The target was an archaeal Roadblock/LAMTOR2 domain-containing protein.

Target sequence: MKPFFQEFCDKVITLDKSIRFAGIADEDGKLMATAERKGLKPLLNPEERAQYAITAATRQYTRLRWEYLLGRINYAMSHYAKLIRATIPIADENSRLSYVLLLSFDVDGENVHNVIMKKIIPLVRKNMGKFLEEHTRTNP

Starting nanobody (VHH), numbered sequentially along the chain: EVQLVESGGGLVQAGESLRLSCAASGSTKSFIWMGWYRQPPGKQREGVAAINRYDKTYYAESVKGRFAISKANAKNTVYLQMNSLRPEDTAVYYCKVSDVYDDYWGQGTQVTVSS

Predicted starting complex, target first:
Amino acid sequence: MKPFFQEFCDKVITLDKSIRFAGIADEDGKLMATAERKGLKPLLNPEERAQYAITAATRQYTRLRWEYLLGRINYAMSHYAKLIRATIPIADENSRLSYVLLLSFDVDGENVHNVIMKKIIPLVRKNMGKFLEEHTRTNP
Amino acid sequence: EVQLVESGGGLVQAGESLRLSCAASGSTKSFIWMGWYRQPPGKQREGVAAINRYDKTYYAESVKGRFAISKANAKNTVYLQMNSLRPEDTAVYYCKVSDVYDDYWGQGTQVTVSS
Repeated sequence: MKPFFQEFCDKVITLDKSIRFAGIADEDGKLMATAERKGLKPLLNPEERAQYAITAATRQYTRLRWEYLLGRINYAMSHYAKLIRATIPIADENSRLSYVLLLSFDVDGENVHNVIMKKIIPLVRKNMGKFLEEHTRTNP
Repeated sequence: EVQLVESGGGLVQAGESLRLSCAASGSTKSFIWMGWYRQPPGKQREGVAAINRYDKTYYAESVKGRFAISKANAKNTVYLQMNSLRPEDTAVYYCKVSDVYDDYWGQGTQVTVSS
């Protein structure tokens, strides 16, 4: 049982009413855990979600390359007509990706930037040690 | 201040059952996650079972079908029913409860299963 990832996703989904989905994928895009807003009909089917996770993980590598100059990346966001998506890379001190937090929000969600920066990012940073410990356990 | 009190551990024979309890005191808030973890002798702590606020349960593969987690919200208590115990289940068992930003751990209770 890998309760940490599921516990983390369950915590994220409660942080704000605008959050539709929270997921953790590893550096290869394999989904480790997901949580969805209760009663929500997902816009993506399971195959589409898996493809998104692979793409989201892959895209982090190009963003992490700039951390030596720009400092730690907080998040990247795509604002669609029907959905806001965001990703938060979870990387070690050498900018090597371990996991990516996948998020989606209601398109009319207010202050999504503040929800990410003031509620979600602090939870991620508080748990950085555990994320990196889990990665070491699976990649000795 | 949240305090967790674990009970129900002890020494039993293989094949017998035990029921662990973990009561949370000093808080009126509902927890998002409640679970049981164990640390076998000479090994790292590992997750055993968990239940979230929507009553979804999670189990380690090694305990599926033998252990059952449940909770009593009115008592802020989580239970672990351990059936068909094996010597490899011998460990210190820890209760954990969590809200969004804070984790709370019990002191641990010894479970020893003799052959």

All structures and binding effects described here were inferred by computation, not observed in experiments.

## Variant 1: Tyr58Lys and Val100Tyr

The first edits modeled were Tyr58Lys and Val100Tyr, and they appeared to impair binding severely. In the starting design, Tyr58 in CDR2 lay against the target's Gln6, and Val100 in CDR3 against its Leu15 and Leu123. The variant could not be placed reliably, so the cost of losing one ring could not be separated from that of adding another. The starting design remained the template, the best design so far and the basis for the next edits.

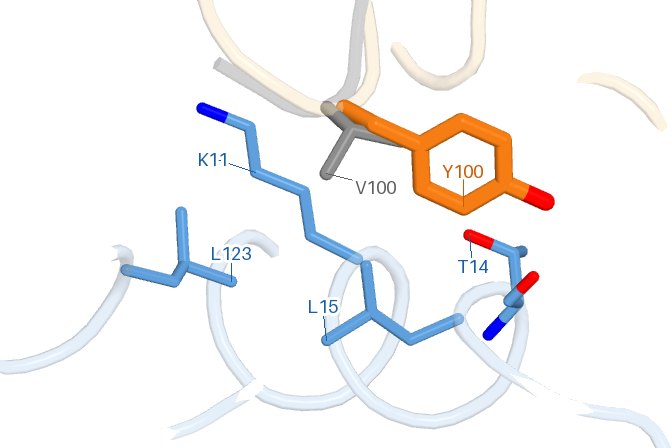
Val100Tyr laid onto the template's pose near target Lys11, Thr14, Leu15 and Leu123, with the old side chain gray, the new one orange and target residues blue. Only one of the repeated predictions is pictured each time, with dashes for its possible hydrogen bonds; some don't hold up in repeat predictions, and the text doesn't count them.

## Variant 2: Arg53Phe

The modeled complex suggested that Arg53Phe tightened binding. The arginine in CDR2 had only grazed the target's Thr14, whereas phenylalanine packed against Asp10, Ile13 and Thr14 on the same helix. A flat, nonpolar ring probably suited the carbon-rich parts of this patch better than a flexible, charged chain. Nearby, binder Asn52 gained packing against target Asp10, and binder Tyr54 a hydrogen bond to the backbone of target Lys38. This variant became the template.

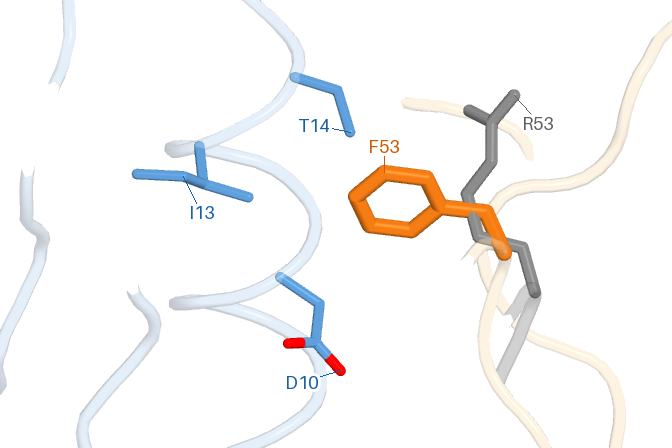
Arg53Phe with target Asp10, Ile13 and Thr14.

## Variant 3: Trp33His and Tyr101Gln

Checked in silico, Trp33His with Tyr101Gln looked like a major downgrade and was dropped. Trp33 in CDR1 had covered the target's Pro3, Gln6, Glu7 and Asp10. Tyr101 in CDR3 had rested on target Pro122, Leu123 and Lys126 and hydrogen-bonded to the Lys119 backbone. No dependable pose emerged, perhaps because smaller, polar side chains weakened both patches at once.

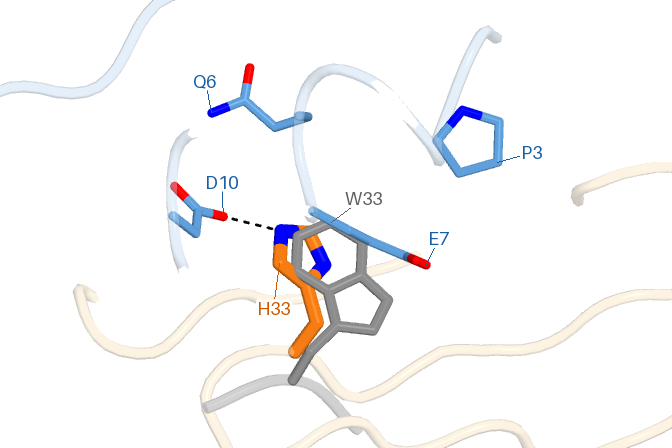
Trp33His with target Pro3, Gln6, Glu7 and Asp10.

## Variant 4: Trp33Arg and Tyr59Leu

Modeled next were Trp33Arg and Tyr59Leu, which appeared to impair binding greatly. The nanobody adopted a different pose, in which Arg33 left the tryptophan's helical patch and formed salt bridges with target Asp26 and Asp28. Binder position 59 went from brushing target Met1 to brushing Pro140. Attractive new charge pairs evidently did not make up for the original interface, and the template was kept.

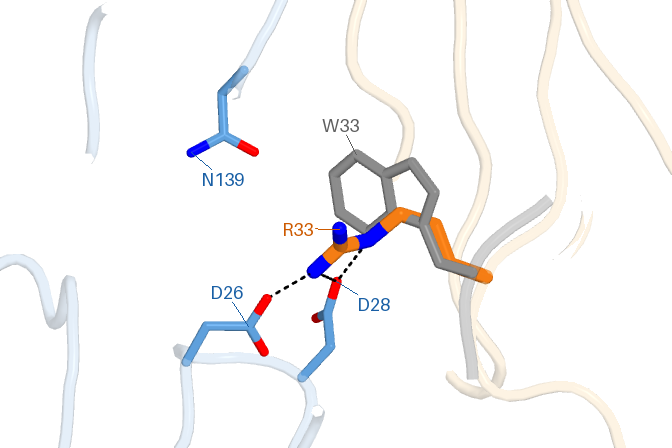
Trp33Arg, with the old binder laid onto the new pose, near target Asp26, Asp28 and Asn139.

## Variant 5: Asn52Ser and Ser98Ile

The model suggested that Asn52Ser with Ser98Ile loosened binding sharply, so neither was retained. Asn52 in CDR2 had hydrogen-bonded to target Asp10, and Ser98 in CDR3 to target Glu7. Serine has less reach than asparagine, and isoleucine has no hydroxyl to offer a carboxylate. Either loss could have mattered, but there was no reliable pose to inspect.

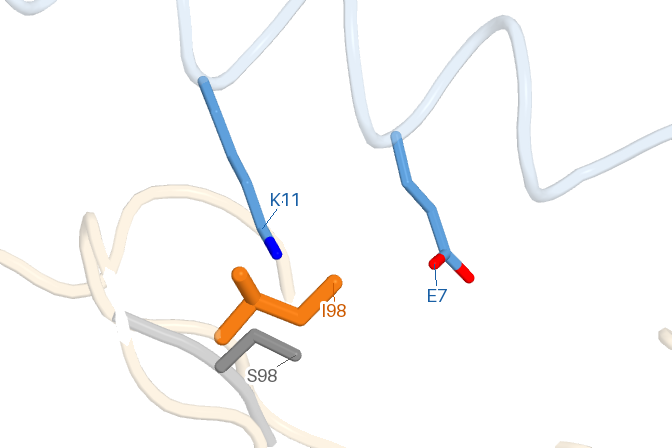
Ser98Ile with target Glu7 and Lys11.

## Variant 6: Tyr59Trp and Asp103Trp

In silico, Tyr59Trp with Asp103Trp looked like a downgrade. Binder position 59 scarcely reached target Met1 with either ring. Asp103 in CDR3, despite sitting near the like-charged target Glu7, had formed salt bridges with Lys11 and Lys130, while tryptophan made only glancing contacts. The lost charge pairing, along with lost packing of binder Phe53 on target Asp10, may have outweighed new hydrogen bonds from binder Tyr58 and Tyr101. The template stood.

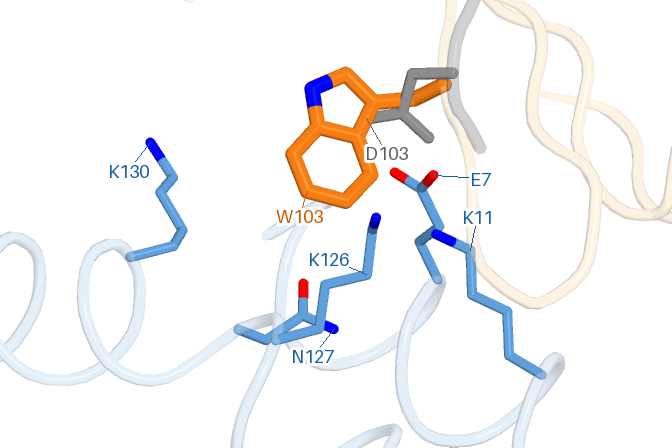
Asp103Trp with target Glu7, Lys11, Lys126, Asn127 and Lys130.

## Variant 7: Tyr54Gln and Tyr101Trp

The edits modeled here were Tyr54Gln and Tyr101Trp, and they appeared to enhance binding. Binder position 54 traded packing and a backbone hydrogen bond at target Lys38 for a bond to the Glu36 backbone. Binder Trp101 lost the tyrosine's bond to target Lys119 but still lay across Pro122, Leu123 and Lys126, where a broader ring may have fitted better. Framework Tyr37 also stopped packing against target Pro3. Neither edit could be credited alone, and both entered the template.

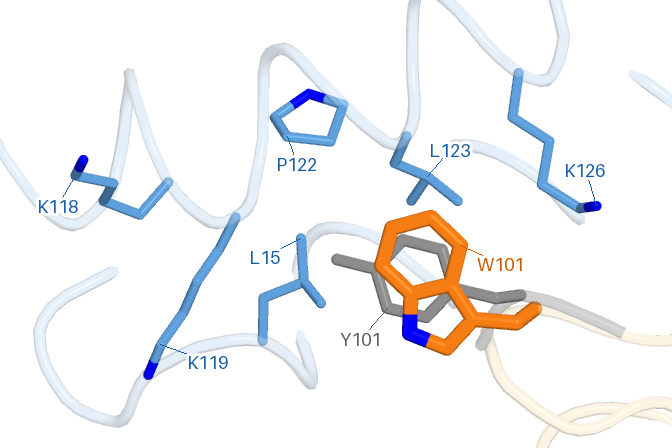
Tyr101Trp with target Leu15, Lys118, Lys119, Pro122, Leu123 and Lys126.

## Variant 8: Phe53Gly and Ser98Lys

Modeling suggested that Phe53Gly with Ser98Lys made binding far looser than the template's. Glycine removed the ring that had covered target Asp10, Ile13 and Thr14, and lysine replaced a compact hydrogen-bond partner of target Glu7. Lysine can pair with glutamate, but only if its long chain has room. With no trustworthy pose, the cause stayed uncertain, and both edits were discarded.

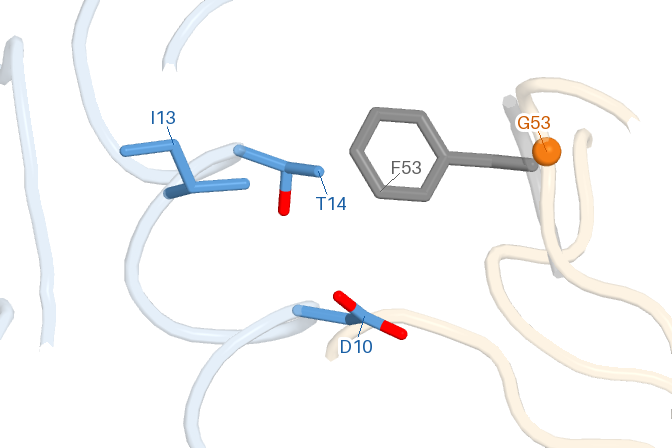
Phe53Gly laid onto the template's pose, with target Asp10, Ile13 and Thr14.

## Variant 9: Phe53Trp and Tyr58Arg

Checked computationally, Phe53Trp with Tyr58Arg looked like a steep downgrade. Tryptophan may have been too large for the phenylalanine's place on target Asp10, Ile13 and Thr14. Alternatively, arginine may have failed to replace the tyrosine's packing against target Met1 and Gln6. The predicted pose was too uncertain to decide, and the template was unchanged.

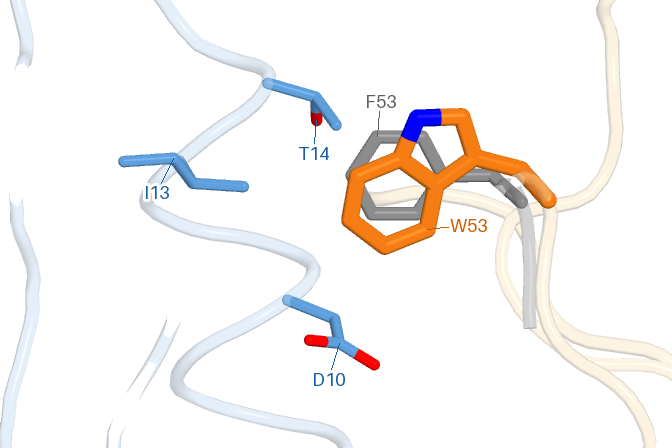
Phe53Trp with target Asp10, Ile13 and Thr14.

## Variant 10: Gln54Leu

Gln54Leu was modeled alone and appeared to leave binding about the same. The glutamine's hydrogen bond to the backbone of target Glu36 disappeared, and leucine merely brushed target Lys38. That bond therefore seemed to contribute little, as often happens when water can satisfy the same polar groups. The template kept Gln54.

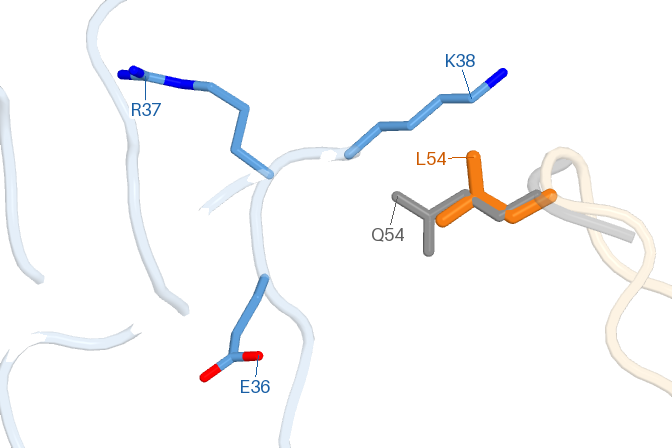
Gln54Leu with target Glu36, Arg37 and Lys38.

## Variant 11: Gln54Tyr and Val100Asp

The modeled complex suggested that Gln54Tyr with Val100Asp loosened binding. The restored tyrosine recovered its packing and backbone hydrogen bond at target Lys38. Binder Asp100 kept the valine's contact with target Leu15 but lost Leu123. Placing a carboxylate beside leucines plausibly cost favorable interactions with water, although the reversion at 54 could also have contributed. Neither edit was kept.

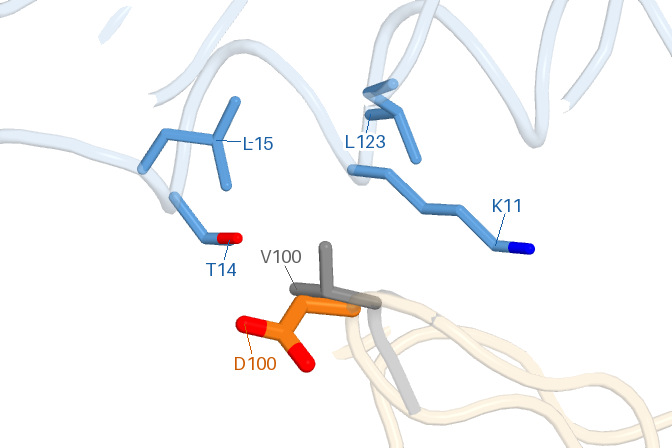
Val100Asp with target Lys11, Thr14, Leu15 and Leu123.

## Variant 12: Tyr58Leu

In silico, Tyr58Leu looked like a large downgrade and was set aside. Tyrosine had packed against target Met1 and Gln6, but leucine retained only Met1. The losses spread: binder Trp33 came away from target Pro3, and binder Gln54 and Ser98 lost their hydrogen bonds to target Glu36 and Glu7, respectively. Because one edit did all this, the tyrosine probably helped seat the wider interface.

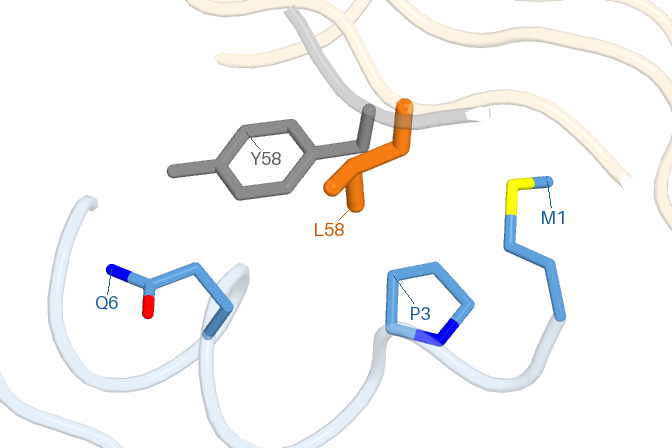
Tyr58Leu with target Met1, Pro3 and Gln6.

## Variant 13: Lys96Arg and Asp99Tyr

This model combined Lys96Arg and Asp99Tyr in CDR3, and they appeared to enhance binding. Arginine preserved the salt bridge to target Glu7, and position 99 only skimmed target Lys11 before and after. The backbone of binder Trp101 gained a hydrogen bond to target Lys126, while binder Asp103 lost its salt bridge to target Lys130. Arginine's forked tip pairs well with carboxylates, but these contacts did not clearly explain the gain. Both edits joined the template.

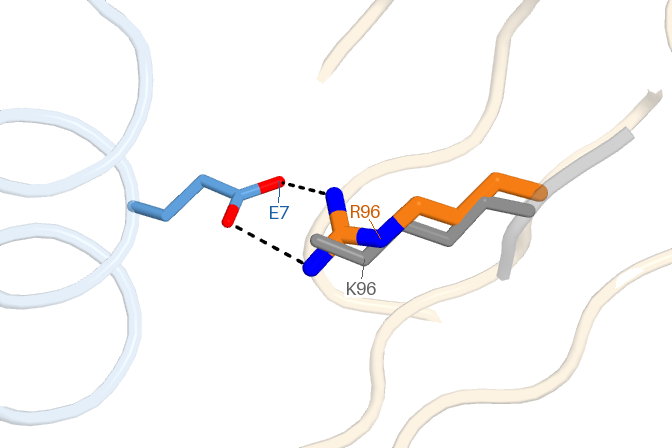
Lys96Arg with target Glu7.

## Variant 14: Ile32Asn and Trp33Arg

The calculation suggested that Ile32Asn with Trp33Arg loosened binding drastically. In CDR1, Ile32 had nestled against target Asp10, Lys11 and Thr14, while Trp33 covered its usual patch and by now also hydrogen-bonded to Asp10. No convincing pose remained. Despite its acidic residues, this helix seemed to need shaped, nonpolar surface more than added polarity and positive charge. The template was retained.

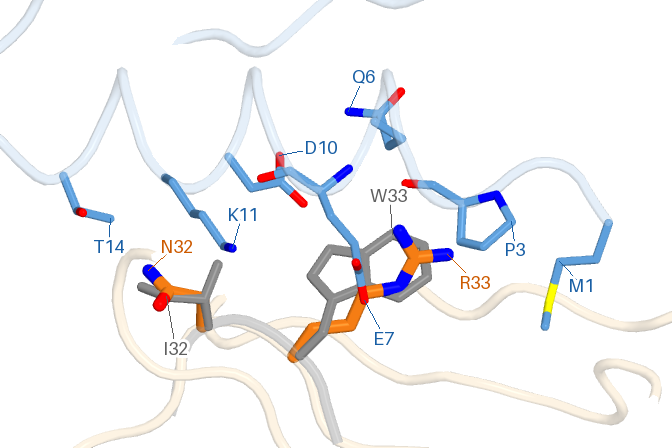
Ile32Asn and Trp33Arg laid onto the template's pose, with target Met1, Pro3, Gln6, Glu7, Asp10, Lys11 and Thr14.

## Variant 15: Tyr58Asn

Checked in silico, Tyr58Asn looked like a downgrade and was not adopted. Asparagine lay against target Met1 instead of Gln6, and binder Trp33 again lost its contact with target Pro3. A polar and a nonpolar replacement had now shared these defects, suggesting that the tyrosine's reach and flat ring mattered more than polarity alone.

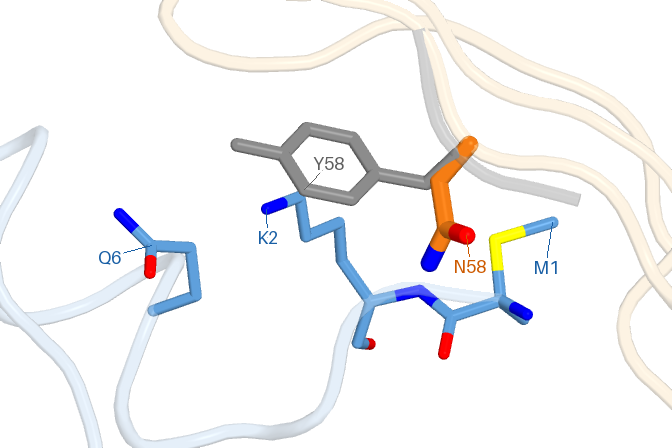
Tyr58Asn with target Met1, Lys2 and Gln6.

## Variant 16: Phe53His and Tyr99Ser

Modeled together, Phe53His and Tyr99Ser appeared to impair binding. Histidine stayed against target Asp10 and Thr14 but lost Ile13, the phenylalanine's most hydrophobic partner. Binder Ser99 gained a backbone hydrogen bond to target Lys11, and binder Val100 regained target Leu15, but binder Arg96 now sat near the like-charged Lys11. Weaker nonpolar packing or that repulsion may have outweighed the gains, and the template stayed.

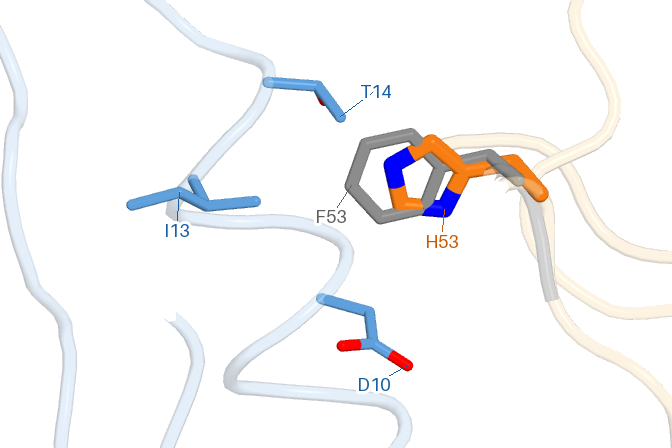
Phe53His with target Asp10, Ile13 and Thr14.

## Variant 17: Trp33Ile and Ser98Arg

The model suggested that Trp33Ile with Ser98Arg loosened binding greatly. Isoleucine is hydrophobic but lacks both the tryptophan's broad face and its ability to hydrogen-bond to target Asp10. Binder Ser98 had only light contact with target Glu7 and Lys11 in this template, yet arginine there could have brought crowding or repulsion. No reliable pose was available to test either idea, and both edits were dropped.

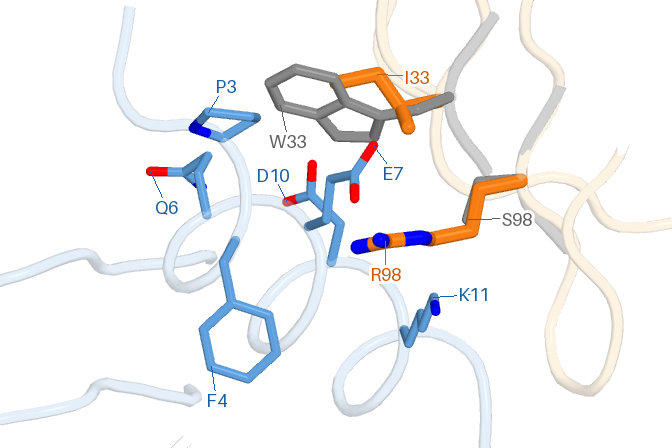
Trp33Ile and Ser98Arg laid onto the template's pose, with target Pro3, Phe4, Gln6, Glu7, Asp10 and Lys11.

## Variant 18: Ile32Leu

In silico, Ile32Leu looked like a major downgrade. Isoleucine had packed against target Asp10, Lys11 and Thr14, whereas leucine held only Lys11. Binder Phe53 also lost target Ile13, and binder Gln54 its bond to target Glu36. The two side chains are isomers that branch at different carbons, so the result pointed to shape as the requirement. The template kept Ile32.

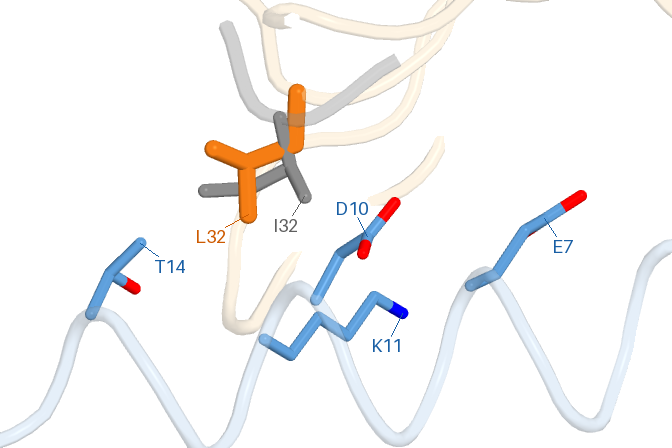
Ile32Leu with target Glu7, Asp10, Lys11 and Thr14.

## The final design and what the predictions favored

The best design was variant 13, carrying Arg53Phe, Tyr54Gln, Lys96Arg, Asp99Tyr and Tyr101Trp. It was predicted to bind far better than the starting nanobody, with a confidently modeled interface.

Final sequence: EVQLVESGGGLVQAGESLRLSCAASGSTKSFIWMGWYRQPPGKQREGVAAINFQDKTYYAESVKGRFAISKANAKNTVYLQMNSLRPEDTAVYYCRVSYVWDDYWGQGTQVTVSS

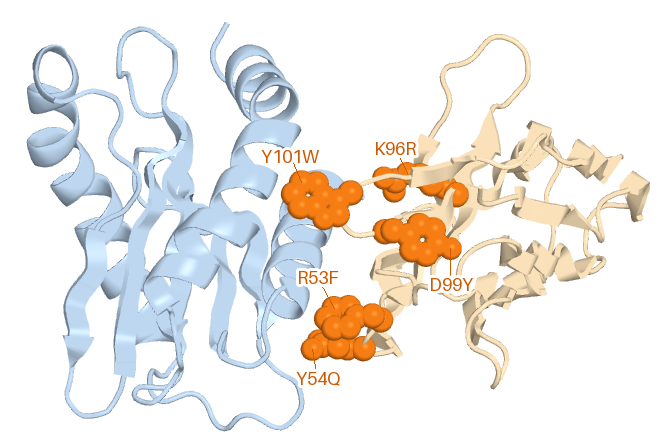
The whole final complex, with the target pale blue, the binder pale orange and side chains that differ from the start as orange spheres.

The predictions favored closely fitted packing along the target helix from Pro3 to Thr14. On the binder, that meant a β-branched isoleucine at 32, a broad tryptophan at 33, a nonpolar phenylalanine at 53 reaching target Ile13, and a tyrosine at 58 against target Gln6. Single edits supported the choices at 32, 53 and 58, while Trp33 was only ever replaced alongside another edit.

Around this core, the favored binder offered Asn52 to target Asp10, Arg96 to target Glu7, nonpolar Val100 to target Leu123, and Trp101 to target Pro122, Leu123 and Lys126. It also kept a small serine at 98 and an aspartate at 103. These preferences came from paired edits and were less certain. Position 54 accepted glutamine or leucine about equally, and Tyr99 made little direct contact.

The changes to avoid, by these predictions, were shrinking the core aromatic rings, swapping packing residues for charged ones, and altering the branching at 32. Variants with bulky side chains at 98 also consistently fared badly. Extra hydrogen bonds or salt bridges did not rescue predicted binding when the core packing was disturbed.